# Shaping a minibinder against a Lon N-terminal domain-containing protein

The target came from a Lon N-terminal domain-containing protein of Bacteroidota: MPKFIPIFPLKLAVFPLQTLNLHVFEPRYRQLMNECFETGKTFAIPPVLGDRLNGYATEMRLTEISKTYESGEMDVRTKGFKVLKVLEVIQEVPDKLYSAAIVEEESFMPLDAIELNPQLYELIMKLHKFLGTDFDPYKKFENPLSYDLITYCALSLTDQCHLLEILSERQRQLTLIQHLIKIIPTIEDSMQLREKIKMNGHFRNEIPPDKFNFNR

The starting design was a 65-residue minibinder: MRLTEEQQPQIMLQEAIAAFVEFLQQFIEILKKHGGDDDGDDEELEKKFQKMEEEFEELKKLLRR

Co-folded model of the target and the binder:
């Protein structure tokens, strides 16, 4: 059943179960946050891709207004909980400063994977080893699934938006695997070639011993 | 900006990881194309790589918090 929902477009993607903490300074979004606080209504974040809104968005709930400034600006905590298909954008809503959309909740799909695929785990560990980042899914999350791990997989915003369209947990994990299989060899090759450049440049820039300034 | 001070480092690191990987992909394409025939460009490429790596290293410190 289509429904009307306020929108908060951002140049980032938020997924279900993720927290997003915002500093809100624009009057339209201050109005929206105050309304969410007062009524318990939700809003949607459609990612902005260049000059257009993504066709899928995440429904968000305001969980806390954590700080209110003298200027009227505020810090808020929000959490995503479901994916929406954007059917129509309504740029001007009567008596409101914010825009809205007509959206449809995606059909319910039962969770078709209950654990992290071992291949995805190994690829994530390999990526972070190459990047020198200290990340292990099982140290950070009790039972990590795709929504917990998307932000650790080196995805462009466009690729993240494609994942919003995928309702199957199993299919999201396979998509992440395919992505990592593609990028990890490139990372390895780039780092090996960089080391060759460092060695080559080092030899060419060495100063002959007879040119040391010491005692000369 | 629209992110809180608490969350900004987390999002910046996510974006930095993606940007660094994209840089590495472009870097290898450049090197494959020139094959080491352009030694002057190697020094410029190394400086660009070092700058990107330093920025990435600084942001990685935010993950340890």
């Amino acid at each position: 059943m289509p429904k009307f929902i306020p929108i908060f477009p951002l140049k980032l993607a938020v997924f279900p179960l993720q927290t997003l903490n915002l500093h809100v300074f624009e009057p339209r979004y201050r109005q929206l946050m105050n309304e969410c606080f007062e009524t318990g209504k939700t809003f949607a974040i459609p990612p902005v891709l260049g000059d257009r809104l993504n066709g899928y968005a995440t429904e968000m709930r305001l969980t806390e207004i954590s700080k209110t400034y003298e200027s009227g600006e505020m810090d808020v905590r929000t959490k995503g909980f479901k994916v929406l298909k954007v059917l129509e954008v309504i740029q001007e809503v009567p008596d409101k400063l914010y825009s809205a959309a007509i959206v449809e909740e995606e059909s319910f799909m039962p969770l078709d994977a209950i654990e992290l695929n071992p291949q995805l785990y190994e690829l994530i560990m390999k990526l972070h080893k190459f990047l020198g980042t200290d990340f292990d899914p099982y140290k950070k999350f009790e039972n990590p699934l795709s929504y917990d791990l998307i932000t650790y997989c080196a995805l462009s915003l466009t690729d993240q938006c494609h994942l919003l369209e995928i309702l199957s947990e199993r299919q999201r994990q396979l998509t992440l695997i395919q992505h990592l299989i593609k990028i990890i060899p490139t990372i390895e090759d780039s780092m090996q070639l960089r080391e060759k450049i460092k060695m080559n440049g080092h030899f060419r820039n060495e100063i002959p011993p007879d040119k040391f300034n010491f005692n000369r | 900006m629209r992110l809180t001070e608490e969350q900004q480092p987390q999002i910046m690191l996510q974006e930095a990881i993606a940007a660094f990987v994209e840089f590495l992909q472009q870097f290898i394409e450049i090197l494959k194309k020139h094959g080491g025939d352009d030694d002057g460009d190697d020094e410029e490429l190394e400086k660009k790589f070092q700058k990107m790596e330093e920025e990435f290293e600084e942001l990685k410190k935010l993950l340890r918090r």

The site had two parts. The binder's N-terminal loop ran alongside a target strand spanning Thr19 to His23. Its two helices lay across a mostly helical surface, where the target offered hydrophobic groups at Leu131, Ala154, Ile183 and Ile187 and a positive charge at Arg194.

All structures and binding effects described here came from computation rather than measurement. Each step made one or two substitutions in the best design so far, called the incumbent, and was judged against it.

## The helical face and its margin

In step 1, the binder bearing Glu43Asn was predicted to engage the target about as tightly as the incumbent, the starting design, which was kept. Neither side chain at this second-helix position touched the target steadily. Binder Asp39 lost its salt bridge to target Arg204, apparently at little cost.

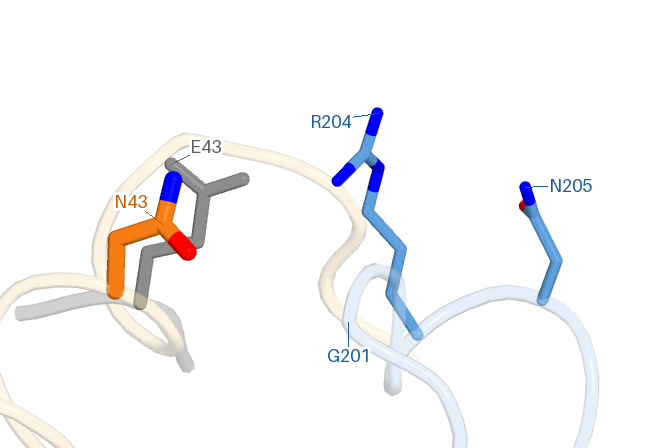
Glu43Asn is shown near target Gly201, Arg204 and Asn205, with the old side chain gray, the new one orange and target residues blue. Here and below, any dashes link polar atoms that lie close in one sampled model; only those that persist from model to model count as bonds in the text.

Step 2 introduced Ile17Met, and predicted binding improved. From the first helix, isoleucine had rested against target Leu131 and Ala154. Methionine kept both and also reached His128 and Tyr152, probably because its longer, unbranched chain could bend toward those rings. This design became the incumbent.

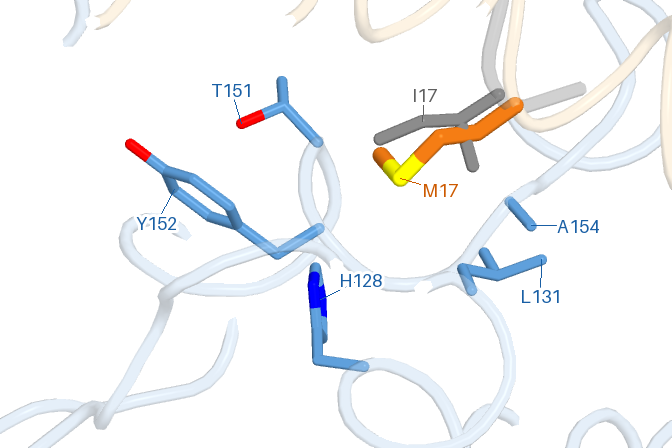
Ile17Met is shown with target His128, Leu131, Thr151, Tyr152 and Ala154.

## The start of the first helix

With Gln7Asn and Asp39Glu in place in step 3, modelled binding stayed level. Like glutamine, asparagine lay against target Leu20 and Asn21 and hydrogen-bonded to the Asn21 backbone. Glutamate formed a salt bridge with target Arg204, which aspartate had only grazed in the incumbent, while binder Met1 lost a backbone hydrogen bond to target Glu26. Neither substitution was retained.

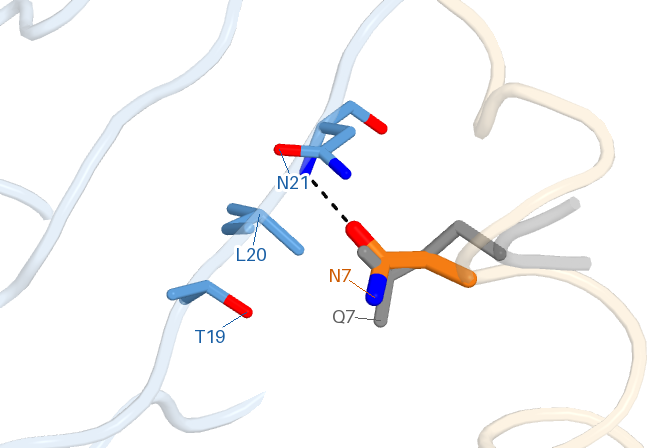
Gln7Asn is shown with target Thr19, Leu20 and Asn21.

Predicted affinity after Gln7Glu, in step 4, stood level with the incumbent's, and glutamine stayed. Glutamate, lacking an amide donor, gave up the hydrogen bond to target Asn21 and scarcely touched the strand. New contacts from binder Gln8 to target Leu20 and from binder Gln14 to target Ala154 may have compensated.

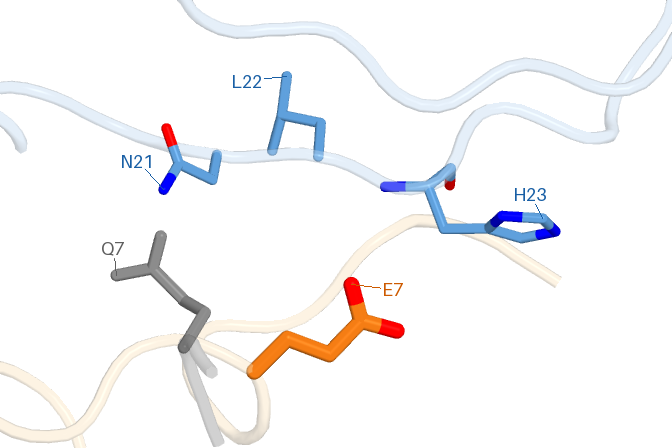
Gln7Glu is shown with target Asn21, Leu22 and His23, the old binder laid onto the new pose.

## Around target Leu131 and Ala154

In step 5, Phe56Leu was expected to leave binding essentially unchanged, and it was not adopted. Phenylalanine, on the second helix, had covered target Leu131 and Thr133, whereas leucine leaned on Arg194. Binder Leu13 gained target Thr151 and Tyr152, but binder Glu46 lost its salt bridge to target Arg194. The interface seemed able to rearrange around a smaller hydrophobic group.

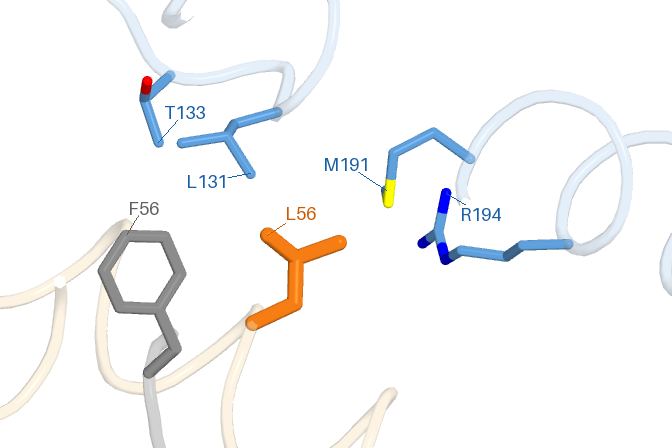
Phe56Leu is shown with target Leu131, Thr133, Met191 and Arg194.

The binder bearing Leu3Met and Ala18His, in step 6, was predicted to hold the target about as tightly as the incumbent, so both were set aside. Methionine settled against target Leu12, which leucine had merely brushed. Histidine kept alanine's contact with target Ala154 and added Leu155 and Ser156, while binder Glu6 lost its salt bridge to target Arg77. A wider footprint brought no evident benefit.

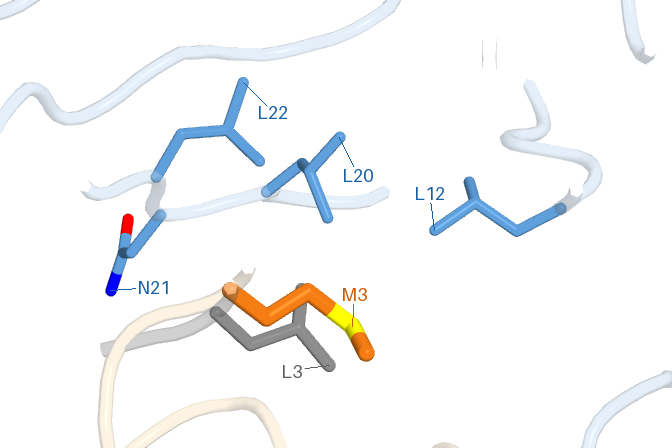
Leu3Met is shown with target Leu12, Leu20, Asn21 and Leu22.

Step 7 combined Gln14Met with Lys60Val, and computed binding worsened. Methionine still touched target Thr151 but could not reproduce glutamine's hydrogen bond to target Gln160. Valine lost lysine's hydrogen bonds to the backbone of target Leu131 and Gly132, and the pose shifted. Removing polar partners plausibly caused the decline, though the blame could not be divided between the substitutions. Both were discarded.

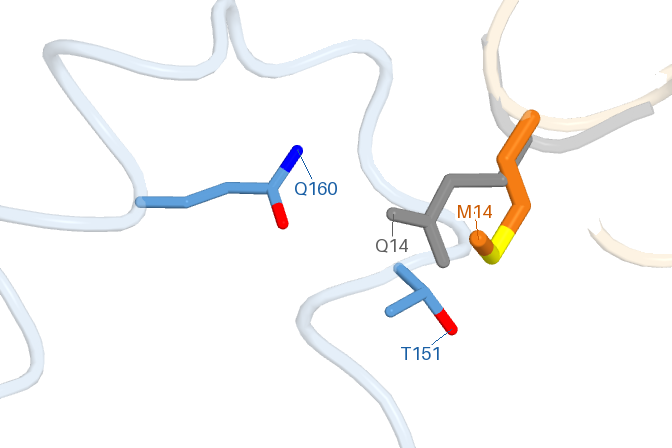
Gln14Met is shown with target Thr151 and Gln160.

## The N-terminal loop and outlying positions

With Leu3Ala in place in step 8, predicted binding held steady, and the incumbent remained. Both side chains made only glancing contacts, so leucine's bulk probably contributed little. The pose moved, exchanging hydrogen bonds at binder Met1 and Gln7 for new ones from binder Gln10 and Gln14 to target Tyr152 and Ala154, respectively.

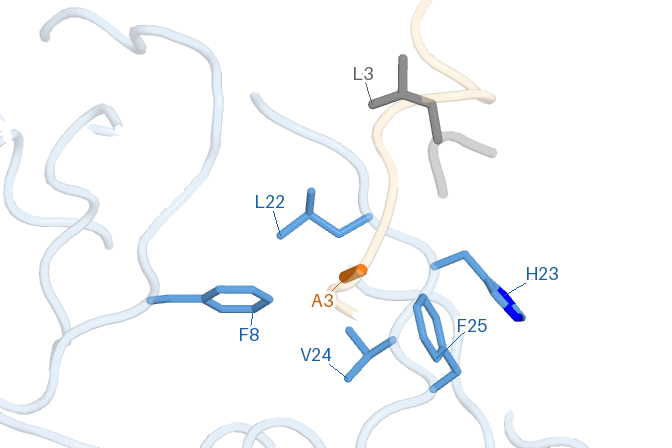
Leu3Ala is shown with target Phe8, Leu22, His23, Val24 and Phe25, the old binder laid onto the new pose.

Modelled affinity after Arg2Gln, in step 9, matched the incumbent's, and arginine was kept. Arginine had lain against target His23 and Phe25 and made an additional hydrogen bond to His23. Glutamine, in a shifted pose, preserved only the backbone-to-backbone bond with His23, which suggested that the side chain was dispensable.

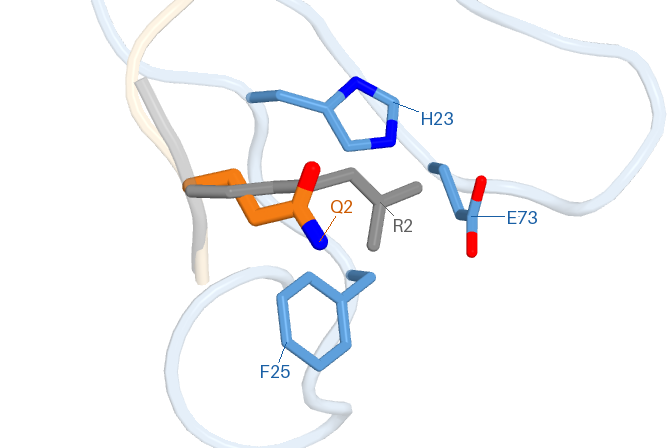
Arg2Gln is shown with target His23, Phe25 and Glu73.

In step 10, Glu15Asn was expected to make no appreciable difference to binding, and it was not carried forward. Neither residue at this first-helix position had a stable target partner. The bond from binder Met1 to target Glu26 vanished here too, as in several other neutral steps, so it was probably marginal.

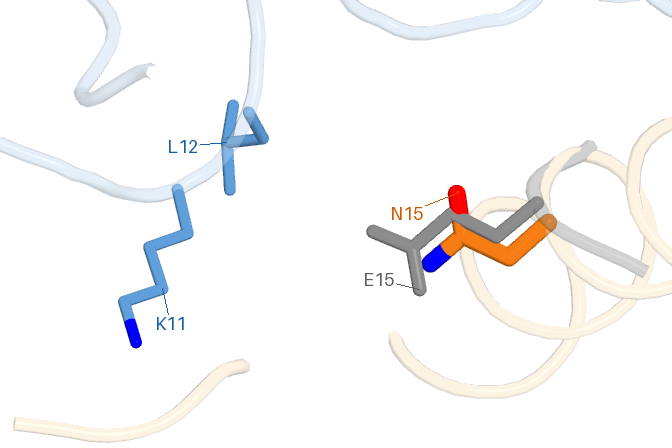
Glu15Asn is shown near target Lys11 and Leu12.

The binder bearing Arg2Glu, in step 11, was predicted to bind about as well as the incumbent, which stayed. Like glutamine, glutamate kept only the backbone pairing with target His23. Tolerance of a reversed charge supported the inference that this position worked chiefly through its main chain.

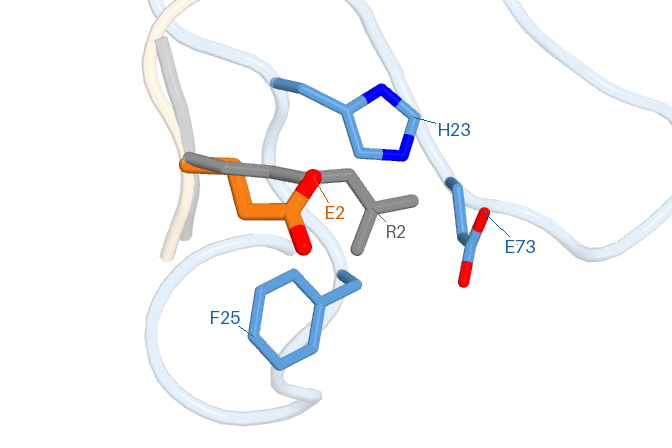
Arg2Glu is shown with target His23, Phe25 and Glu73.

## The helical surface and the adjoining strand

Step 12 tested Phe56Thr, and predicted binding weakened, so phenylalanine remained. Where the ring had covered target Leu131 and Thr133, threonine only skimmed Leu131 and Met191. The pose shifted, and binder Ala18, Leu24 and Ile28 each lost a contact. Since leucine had been tolerated, the position seemed to need hydrophobic bulk more than an aromatic ring.

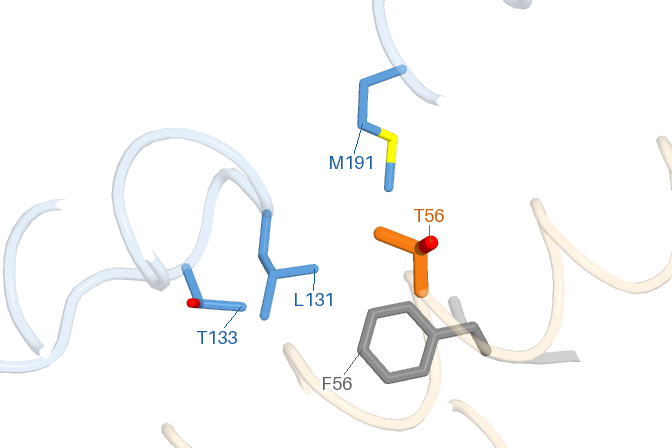
Phe56Thr is shown with target Leu131, Thr133 and Met191.

With Met1Tyr and Ile28Val in place in step 13, modelled binding rose, giving a new incumbent. Tyrosine preserved methionine's contacts with target Phe8, Leu10 and Leu22 and its backbone bond to Glu26. Valine kept target Asp189 and Ser190 and added Thr186 and Leu193, while binder Lys32 gained a salt bridge to target Asp189. The smaller valine may have let the helix sit closer, or the ring may have filled its hydrophobic patch better, but neither substitution was tested alone.

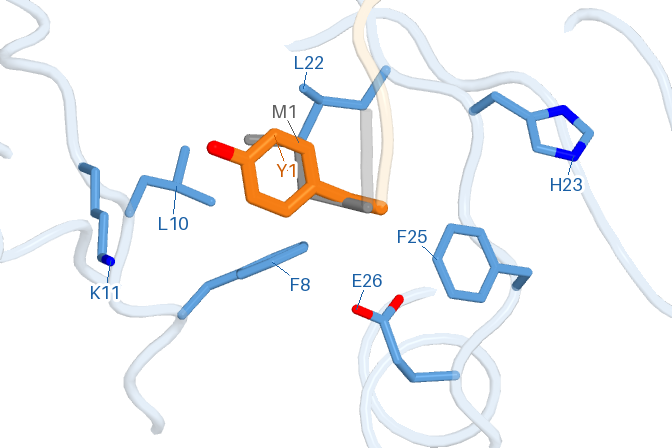
Met1Tyr is shown with target Phe8, Leu10, Lys11, Leu22, His23, Phe25 and Glu26.

Predicted affinity after Glu53Asp, in step 14, stood below the incumbent's, and glutamate was retained. Both acids reached from the second helix to form a salt bridge with target Arg194, so the contacts did not explain the loss. Aspartate's shorter reach and weaker preference for helices were possible causes.

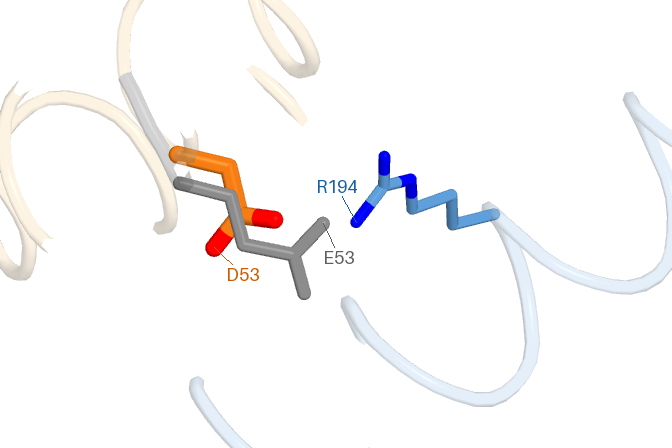
Glu53Asp is shown with target Arg194.

In step 15, Thr4Ser was expected to strengthen binding, and it was adopted. Serine kept threonine's backbone pairing with target Asn21 but no longer touched Leu22. Binder Gln7 gained hydrogen bonds to target Thr19 and packed against Asn21. Removing a methyl group may have let the loop settle so that its neighbour fitted the strand better.

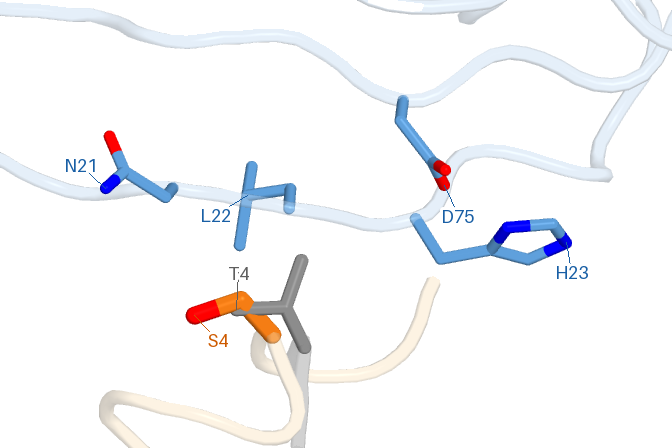
Thr4Ser is shown with target Asn21, Leu22, His23 and Asp75.

## What the target favored

The best design carried Met1Tyr, Thr4Ser, Ile17Met and Ile28Val. It was predicted to bind far better than the starting design, with a confidently modelled interface.

Its sequence was: YRLSEEQQPQIMLQEAMAAFVEFLQQFVEILKKHGGDDDGDDEELEKKFQKMEEEFEELKKLLRR

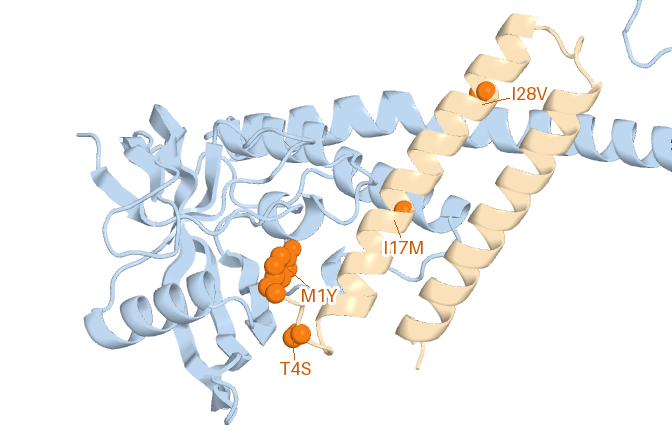
The final complex is shown with the target pale blue, the binder pale orange and the side chains that differ from the start as orange spheres.

Along the target strand, the predictions favored backbone pairing from binder positions 2 and 4 to target His23 and Asn21, with serine preferred over threonine at 4. The side chains tried at binder positions 2, 3 and 7 mattered little, as did those at 15 and 43. Tyrosine at 1, against target Phe8, Leu10 and Leu22, was favored jointly with valine at 28.

On the helical surface, the predictions favored a long, flexible hydrophobic residue at binder position 17, reaching target His128, Leu131, Tyr152 and Ala154, and a sizeable one at 56. Binder Phe20, Val21, Leu24, Phe27, Leu31 and Phe49 supplied further packing, although they were never varied. Target Arg194 was met by binder Glu46 and Glu53, and target Asp189 by binder Lys32.

The predictions argued against a small polar residue such as threonine at binder position 56, against shortening the acid at 53, and against replacing binder Gln14 and Lys60 together with nonpolar side chains.